The starting design is an 80-residue minibinder that lays its third and fourth helices, and the loop between them, across a mostly helical face of its target, a STAS domain-containing protein.

Target sequence: MTAAVVLAPVLDLRAAEPLKGELLAARGQALTLDGSAVERLGGLCLQLLLSAIRTWRADGQVLTFVNASEALTTQWSAFGASPSDLSAQDAPQ

Starting binder: SEEEELDKIFENLSSEEFVELINKLIDNFAKEHPKIKKKLVEKVKKMLKEIKGILKFPVTKKTFKKFASNILEDLKIFKD

Backbone model:
Amino acid sequence: MTAAVVLAPVLDLRAAEPLKGELLAARGQALTLDGSAVERLGGLCLQLLLSAIRTWRADGQVLTFVNASEALTTQWSAFGASPSDLSAQDAPQ
Amino acid sequence: SEEEELDKIFENLSSEEFVELINKLIDNFAKEHPKIKKKLVEKVKKMLKEIKGILKFPVTKKTFKKFASNILEDLKIFKD
């Protein structure tokens, strides 16, 4: 079973608590993160998403970003995080 | 290489050590920016502590530095 989370348009300090809750609720199953609406990406939410990528990998579960907006991709890269995280974050091969 | 060695050092840091480093940076920044409310600083520290216990942190020096800088910028934006 695959969980799905649609990322909020503004992923700032205020969005971190709800995002954490959604990630924890989805833990233990494959997860699709829809980034189509994202307009702003803050550091806490970046940390949550980076941590989620590593957590799903450690769990042996697939985490996939879909429809990453240009704003999400640009700001992700501006943090120095790898753009490849947004295109194909898979379970261990 | 030197870059590879630094990344390995960061990969061996615990999530607690990452959070402590960020908290120290936040405290120093808050001293320099008294308009930032203490309640907001405490909310950010609480979230970082909760992430530590649930999710793994990024492990490179570059991602740590960028992440920390952006949190500080958000603190300036939301100052309440």

The binder's third helix covers target Leu13, Leu24, Leu44 and Leu48. Its loop makes backbone hydrogen bonds to target Ser51 and Thr55, and its fourth helix runs past target Gly43 toward Asp12 and Arg14. All structures and binding effects here come from computation rather than measurement. Each variant is built on the current lead, the best design so far.

The first variant changes binder glutamate 50 to threonine and phenylalanine 67 to tyrosine, and is predicted to be harmful. Glu50 forms a salt bridge with target Lys20, while Phe67 rests against target Gly43 and Gln47. Threonine has no charge to offer, and tyrosine's hydroxyl needs extra room, but the variant cannot be placed reliably, so the cause stays open. The starting design remains the current lead.

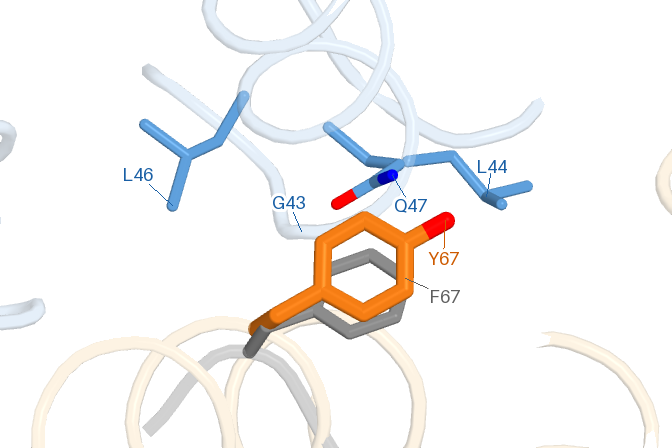
Phenylalanine 67 to tyrosine, overlaid on the earlier pose, with the old side chain gray, the new one orange, and target Gly43, Leu44, Leu46 and Gln47 blue. In every panel, a dashed line is a polar contact in that particular model; a bond that most other predictions lack is treated as absent in the text.

Mutating leucine 55 to phenylalanine is expected to enhance affinity greatly. This loop leucine contacts target Ser51 and Thr55; the ring keeps both and also reaches Leu24 and Leu48, probably burying more of that hydrophobic patch. Nearby, the backbone of binder Pro58 gains a hydrogen bond to target Gln47. This variant becomes the current lead.

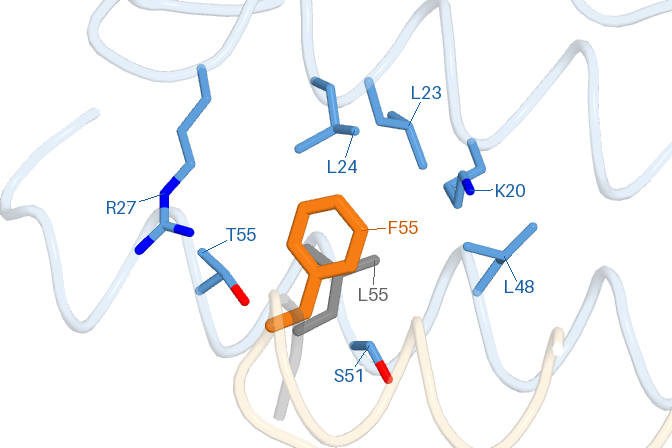
Leucine 55 to phenylalanine, among target residues including Leu24, Leu48, Ser51 and Thr55.

Changing lysine 56 to glutamate and proline 58 to threonine in the same loop is expected to hurt. Position 56 keeps its backbone hydrogen bond to target Thr55 but loses the bond to Ser51, and position 58 also loses contact with that serine. Proline restricts the backbone, so removing it may loosen the loop.

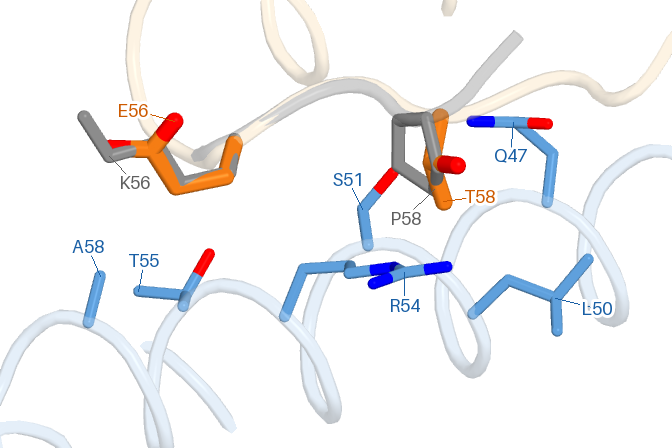
Lysine 56 to glutamate and proline 58 to threonine, with target Gln47, Leu50, Ser51, Arg54 and Thr55.

In the fourth helix, phenylalanine 67 to glutamine with aspartate 74 to valine is expected to reduce affinity. Gln67 gives up the ring's contacts with target Gly43 and Gln47. Asp74 touches target Leu13 and hydrogen-bonds to its backbone, a bond that valine's side chain cannot make. Neither replacement holds a lasting contact, and either loss could matter.

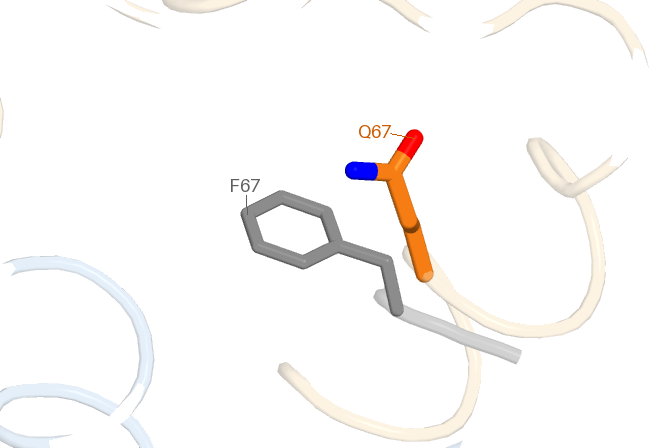
Phenylalanine 67 to glutamine, with the old binder overlaid on the new pose and no target residue near enough to draw.

Phenylalanine 57 to aspartate, together with isoleucine 71 to alanine, is predicted to be very harmful. In the current lead, loop residue Phe57 leans on target Gln47, and Ile71 in the fourth helix grazes target Gly43 and Leu44. Both mutations remove hydrophobic bulk that may also support the binder's fold, though no dependable model of this complex emerges to test the idea.

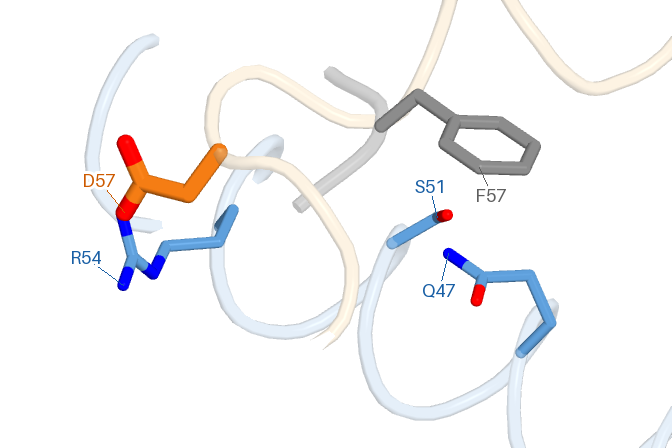
Phenylalanine 57 to aspartate, overlaid on the earlier pose near target Gln47, Ser51 and Arg54.

Exchanging glutamate 50 to aspartate and aspartate 74 to glutamate is expected to help. Asp50 preserves both the salt bridge to target Lys20 and the proximity to like-charged Glu17. The longer Glu74 retains the hydrogen bond to target Leu13 and adds contact with Asp12. That extra reach may contribute, but the mutations are not tested separately. Both are carried forward.

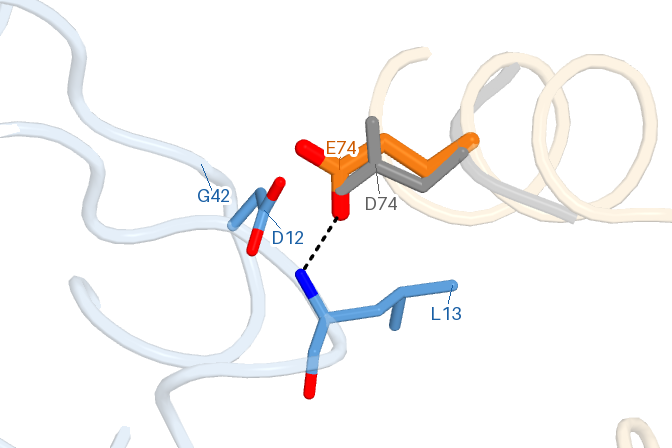
Aspartate 74 to glutamate, beside target Asp12, Leu13 and Gly42.

The next variant, phenylalanine 18 to tyrosine with isoleucine 51 to proline, is expected to hurt badly. Position 18, in the second helix, loses only a faint contact with target Gln47. Pro51 abandons isoleucine's contact with target Leu48 and merely brushes Lys20. The binder shifts, and its Ile54 loses a backbone hydrogen bond to target Arg27. Proline lacks the amide hydrogen that helices rely on, so a distorted third helix is a plausible cause.

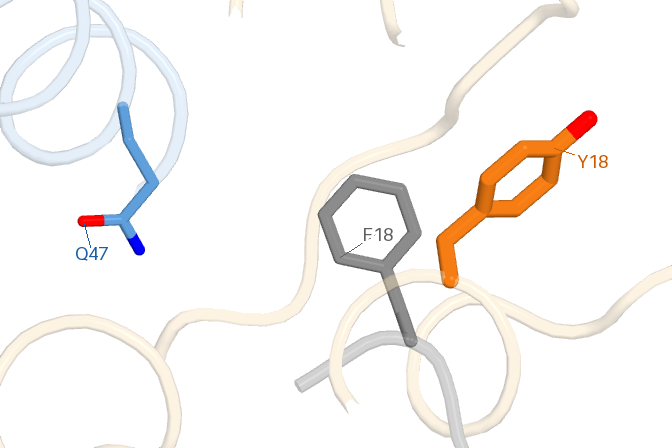
Phenylalanine 18 to tyrosine, near target Gln47.

Methionine 47 to phenylalanine, paired with threonine 63 to glycine, is predicted to be helpful. From the third helix, Phe47 keeps methionine's contacts with target Ala16, Glu17, Lys20 and Leu44 and extends to Leu48. Loop residue Thr63 lies against target Gly80 and Ala81, whereas glycine only skims Phe79 and Gly80. Fuller coverage of the leucines may explain the gain, although glycine could contribute. Both mutations join the current lead.

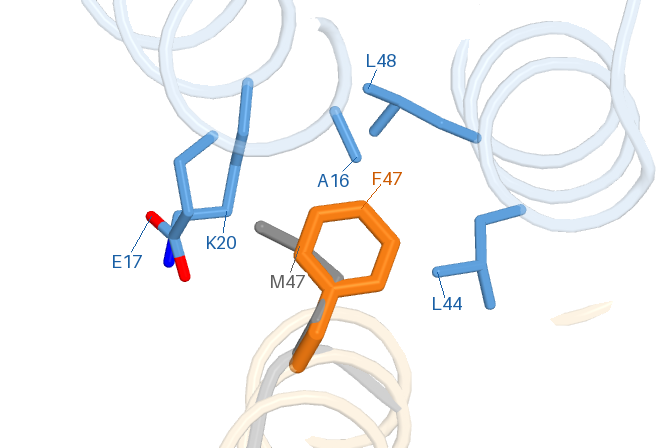
Methionine 47 to phenylalanine, among target Ala16, Glu17, Lys20, Leu44 and Leu48.

Combining proline 58 to glutamate with phenylalanine 78 to lysine is expected to reduce affinity sharply. Glu58 gains a salt bridge to target Arg54, but binder Lys56 loses its bond to target Ser51. At the end of the fourth helix, Phe78 covers target Asp12, Leu13 and Arg14, while Lys78 finds no stable partner.

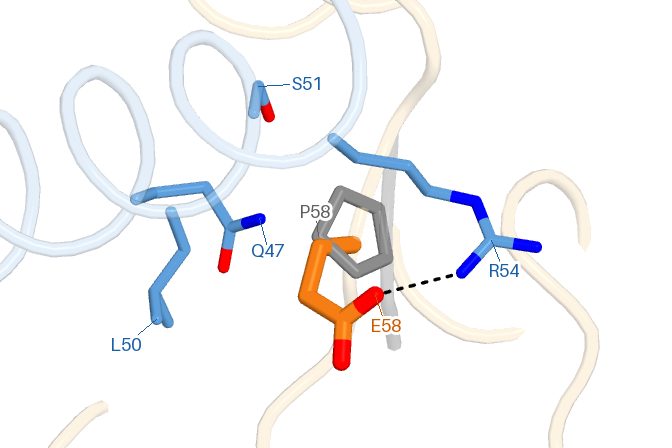
Proline 58 to glutamate, with target Gln47, Leu50, Ser51 and Arg54.

When glutamate 32 to lysine accompanies proline 58 to glutamate, the pair is predicted to be harmful. Position 32, in the second helix, stays off the interface with either residue. Glu58 again pairs with target Arg54 while binder Lys56 lets go of target Ser51, making the loop the likelier source of the penalty.

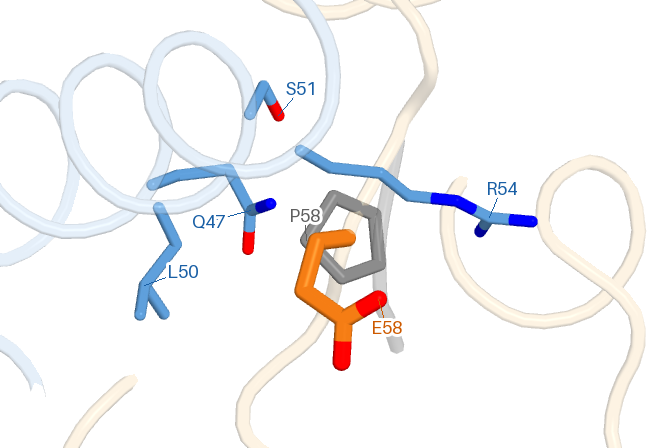
Proline 58 to glutamate in this pairing, beside target Gln47, Leu50, Ser51 and Arg54.

Isoleucine 54 to aspartate plus phenylalanine 78 to lysine is expected to hurt severely. At the end of the third helix, Asp54 trades hydrophobic contact with target Leu24 for a salt bridge to Lys20. Lys78 retains just a glancing contact with target Arg14. The new charge pair apparently cannot repay the lost nonpolar burial.

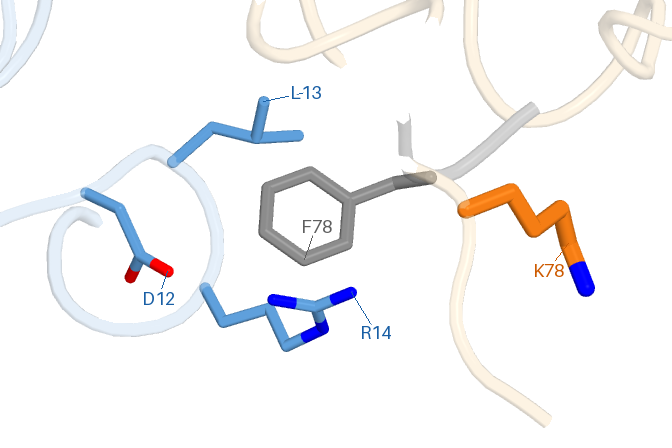
Phenylalanine 78 to lysine, near target Asp12, Leu13 and Arg14.

Making the loop acidic, with lysine 56 to glutamate and proline 58 to glutamate, is expected to reduce affinity. Glu56 still touches target Arg54, Thr55 and Ala58, and Glu58 forms its salt bridge. The backbone bond to target Ser51 moves from position 56 to 58, suggesting that the loop sits differently.

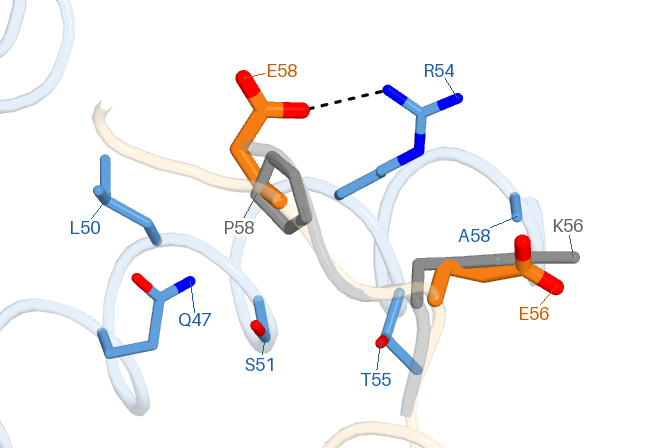
Lysine 56 to glutamate and proline 58 to glutamate, with target Gln47, Ser51, Arg54, Thr55 and Ala58.

A variant carrying lysine 56 to proline and phenylalanine 78 to asparagine is predicted to be highly harmful. Pro56 loses the backbone bonds to target Ser51 and Thr55, consistent with its constrained geometry and missing amide hydrogen. Asn78 hydrogen-bonds to target Arg14 but no longer reaches Asp12 or Leu13.

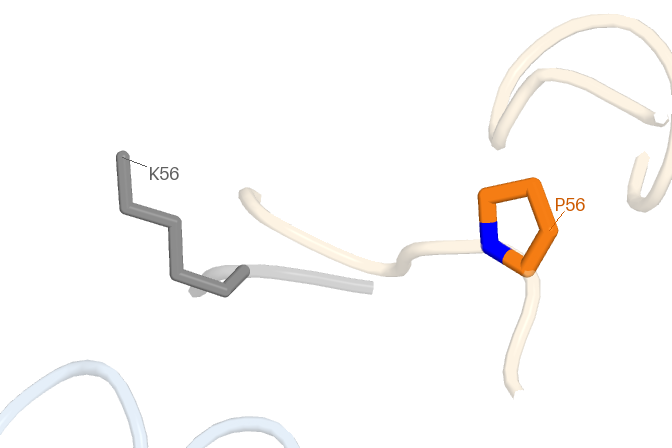
Lysine 56 to proline, with the old binder overlaid on the new pose and no target residue within drawing range.

On its own, proline 58 to glutamate is expected to hurt. Glutamate adds the salt bridge to target Arg54 and a backbone bond to Ser51, while binder Lys56 loses its own bond to that serine. Every variant that replaces Pro58 shows this loss, which suggests that proline holds the loop in a favorable shape.

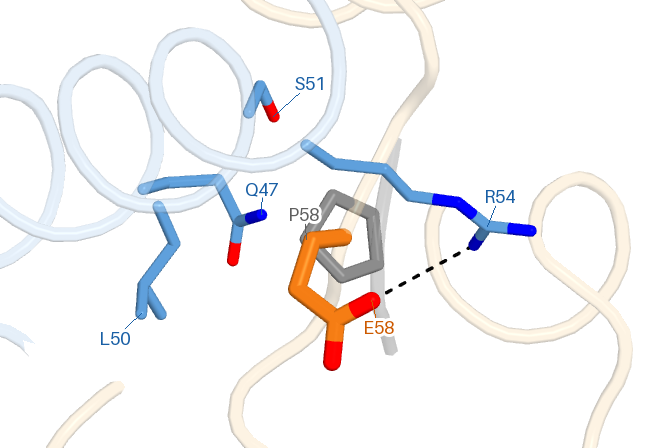
Proline 58 to glutamate alone, with target Gln47, Leu50, Ser51 and Arg54.

The single mutation phenylalanine 78 to lysine is predicted to be harmful. Lys78 forms a salt bridge with target Asp12, but leaves Leu13 and approaches the positive charges of Arg14 and Arg40. A neutral ring seems better suited to this mixture of charged and nonpolar surface.

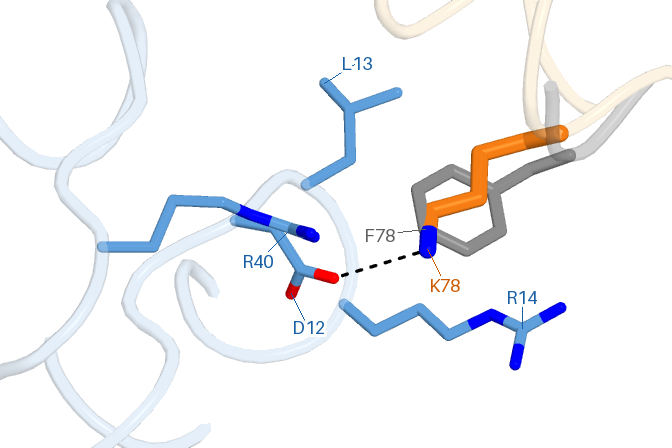
Phenylalanine 78 to lysine, among target Asp12, Leu13, Arg14 and Arg40.

Changing phenylalanine 47 to tyrosine and glutamate 74 to leucine is expected to reduce affinity substantially. Tyrosine adds a polar group to a ring that contacts target Leu44 and Leu48, and leucine cannot reproduce glutamate's hydrogen bond to target Leu13. The variant's placement is too uncertain to confirm either explanation.

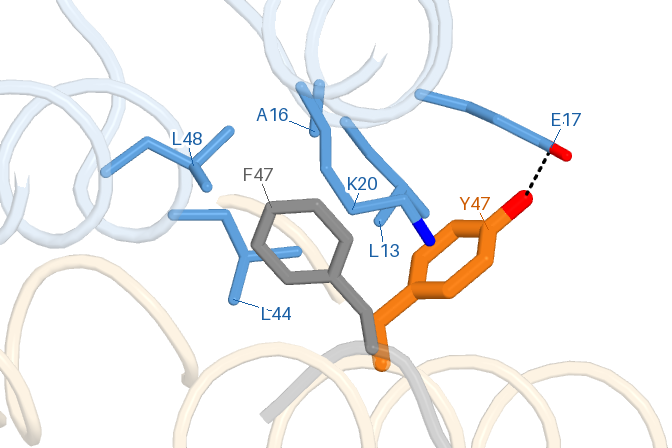
Phenylalanine 47 to tyrosine, with target Leu13, Ala16, Glu17, Lys20, Leu44 and Leu48.

The best design overall carries Phe47, Asp50, Phe55, Gly63 and Glu74. Its interface is modelled with confidence, and it is predicted to bind far better than the starting design.

Final binder: SEEEELDKIFENLSSEEFVELINKLIDNFAKEHPKIKKKLVEKVKKFLKDIKGIFKFPVTKKGFKKFASNILEELKIFKD

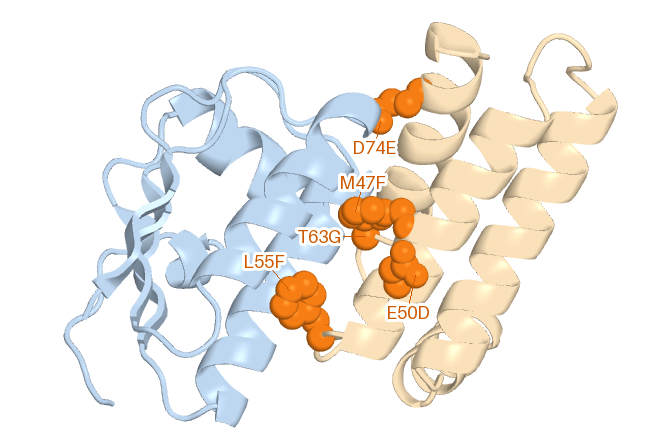
The final complex, with the target pale blue, the binder pale orange and the mutated side chains as orange spheres.

For this target, the predictions favor hydrophobic coverage of Leu24, Leu44 and Leu48, supplied by binder Phe47, Ile51, Ile54 and Phe55, with the clearest evidence for Phe55. They favor a loop that keeps Pro58 and lets the backbone at position 56 bond to target Ser51 and Thr55. Around target Leu13, they prefer an aromatic ring at binder position 78 and a hydrogen-bond acceptor such as glutamate at 74. Support for that acceptor, for an acid at 50 facing target Lys20, and for keeping binder Phe57, Phe67 and Ile71 comes only from paired mutations.

The predictions argue against proline at binder positions 51 or 56, again from paired mutations, and against trading nonpolar contact or loop shape for charge. New salt bridges from positions 54, 58 and 78 all appear in variants expected to bind less well.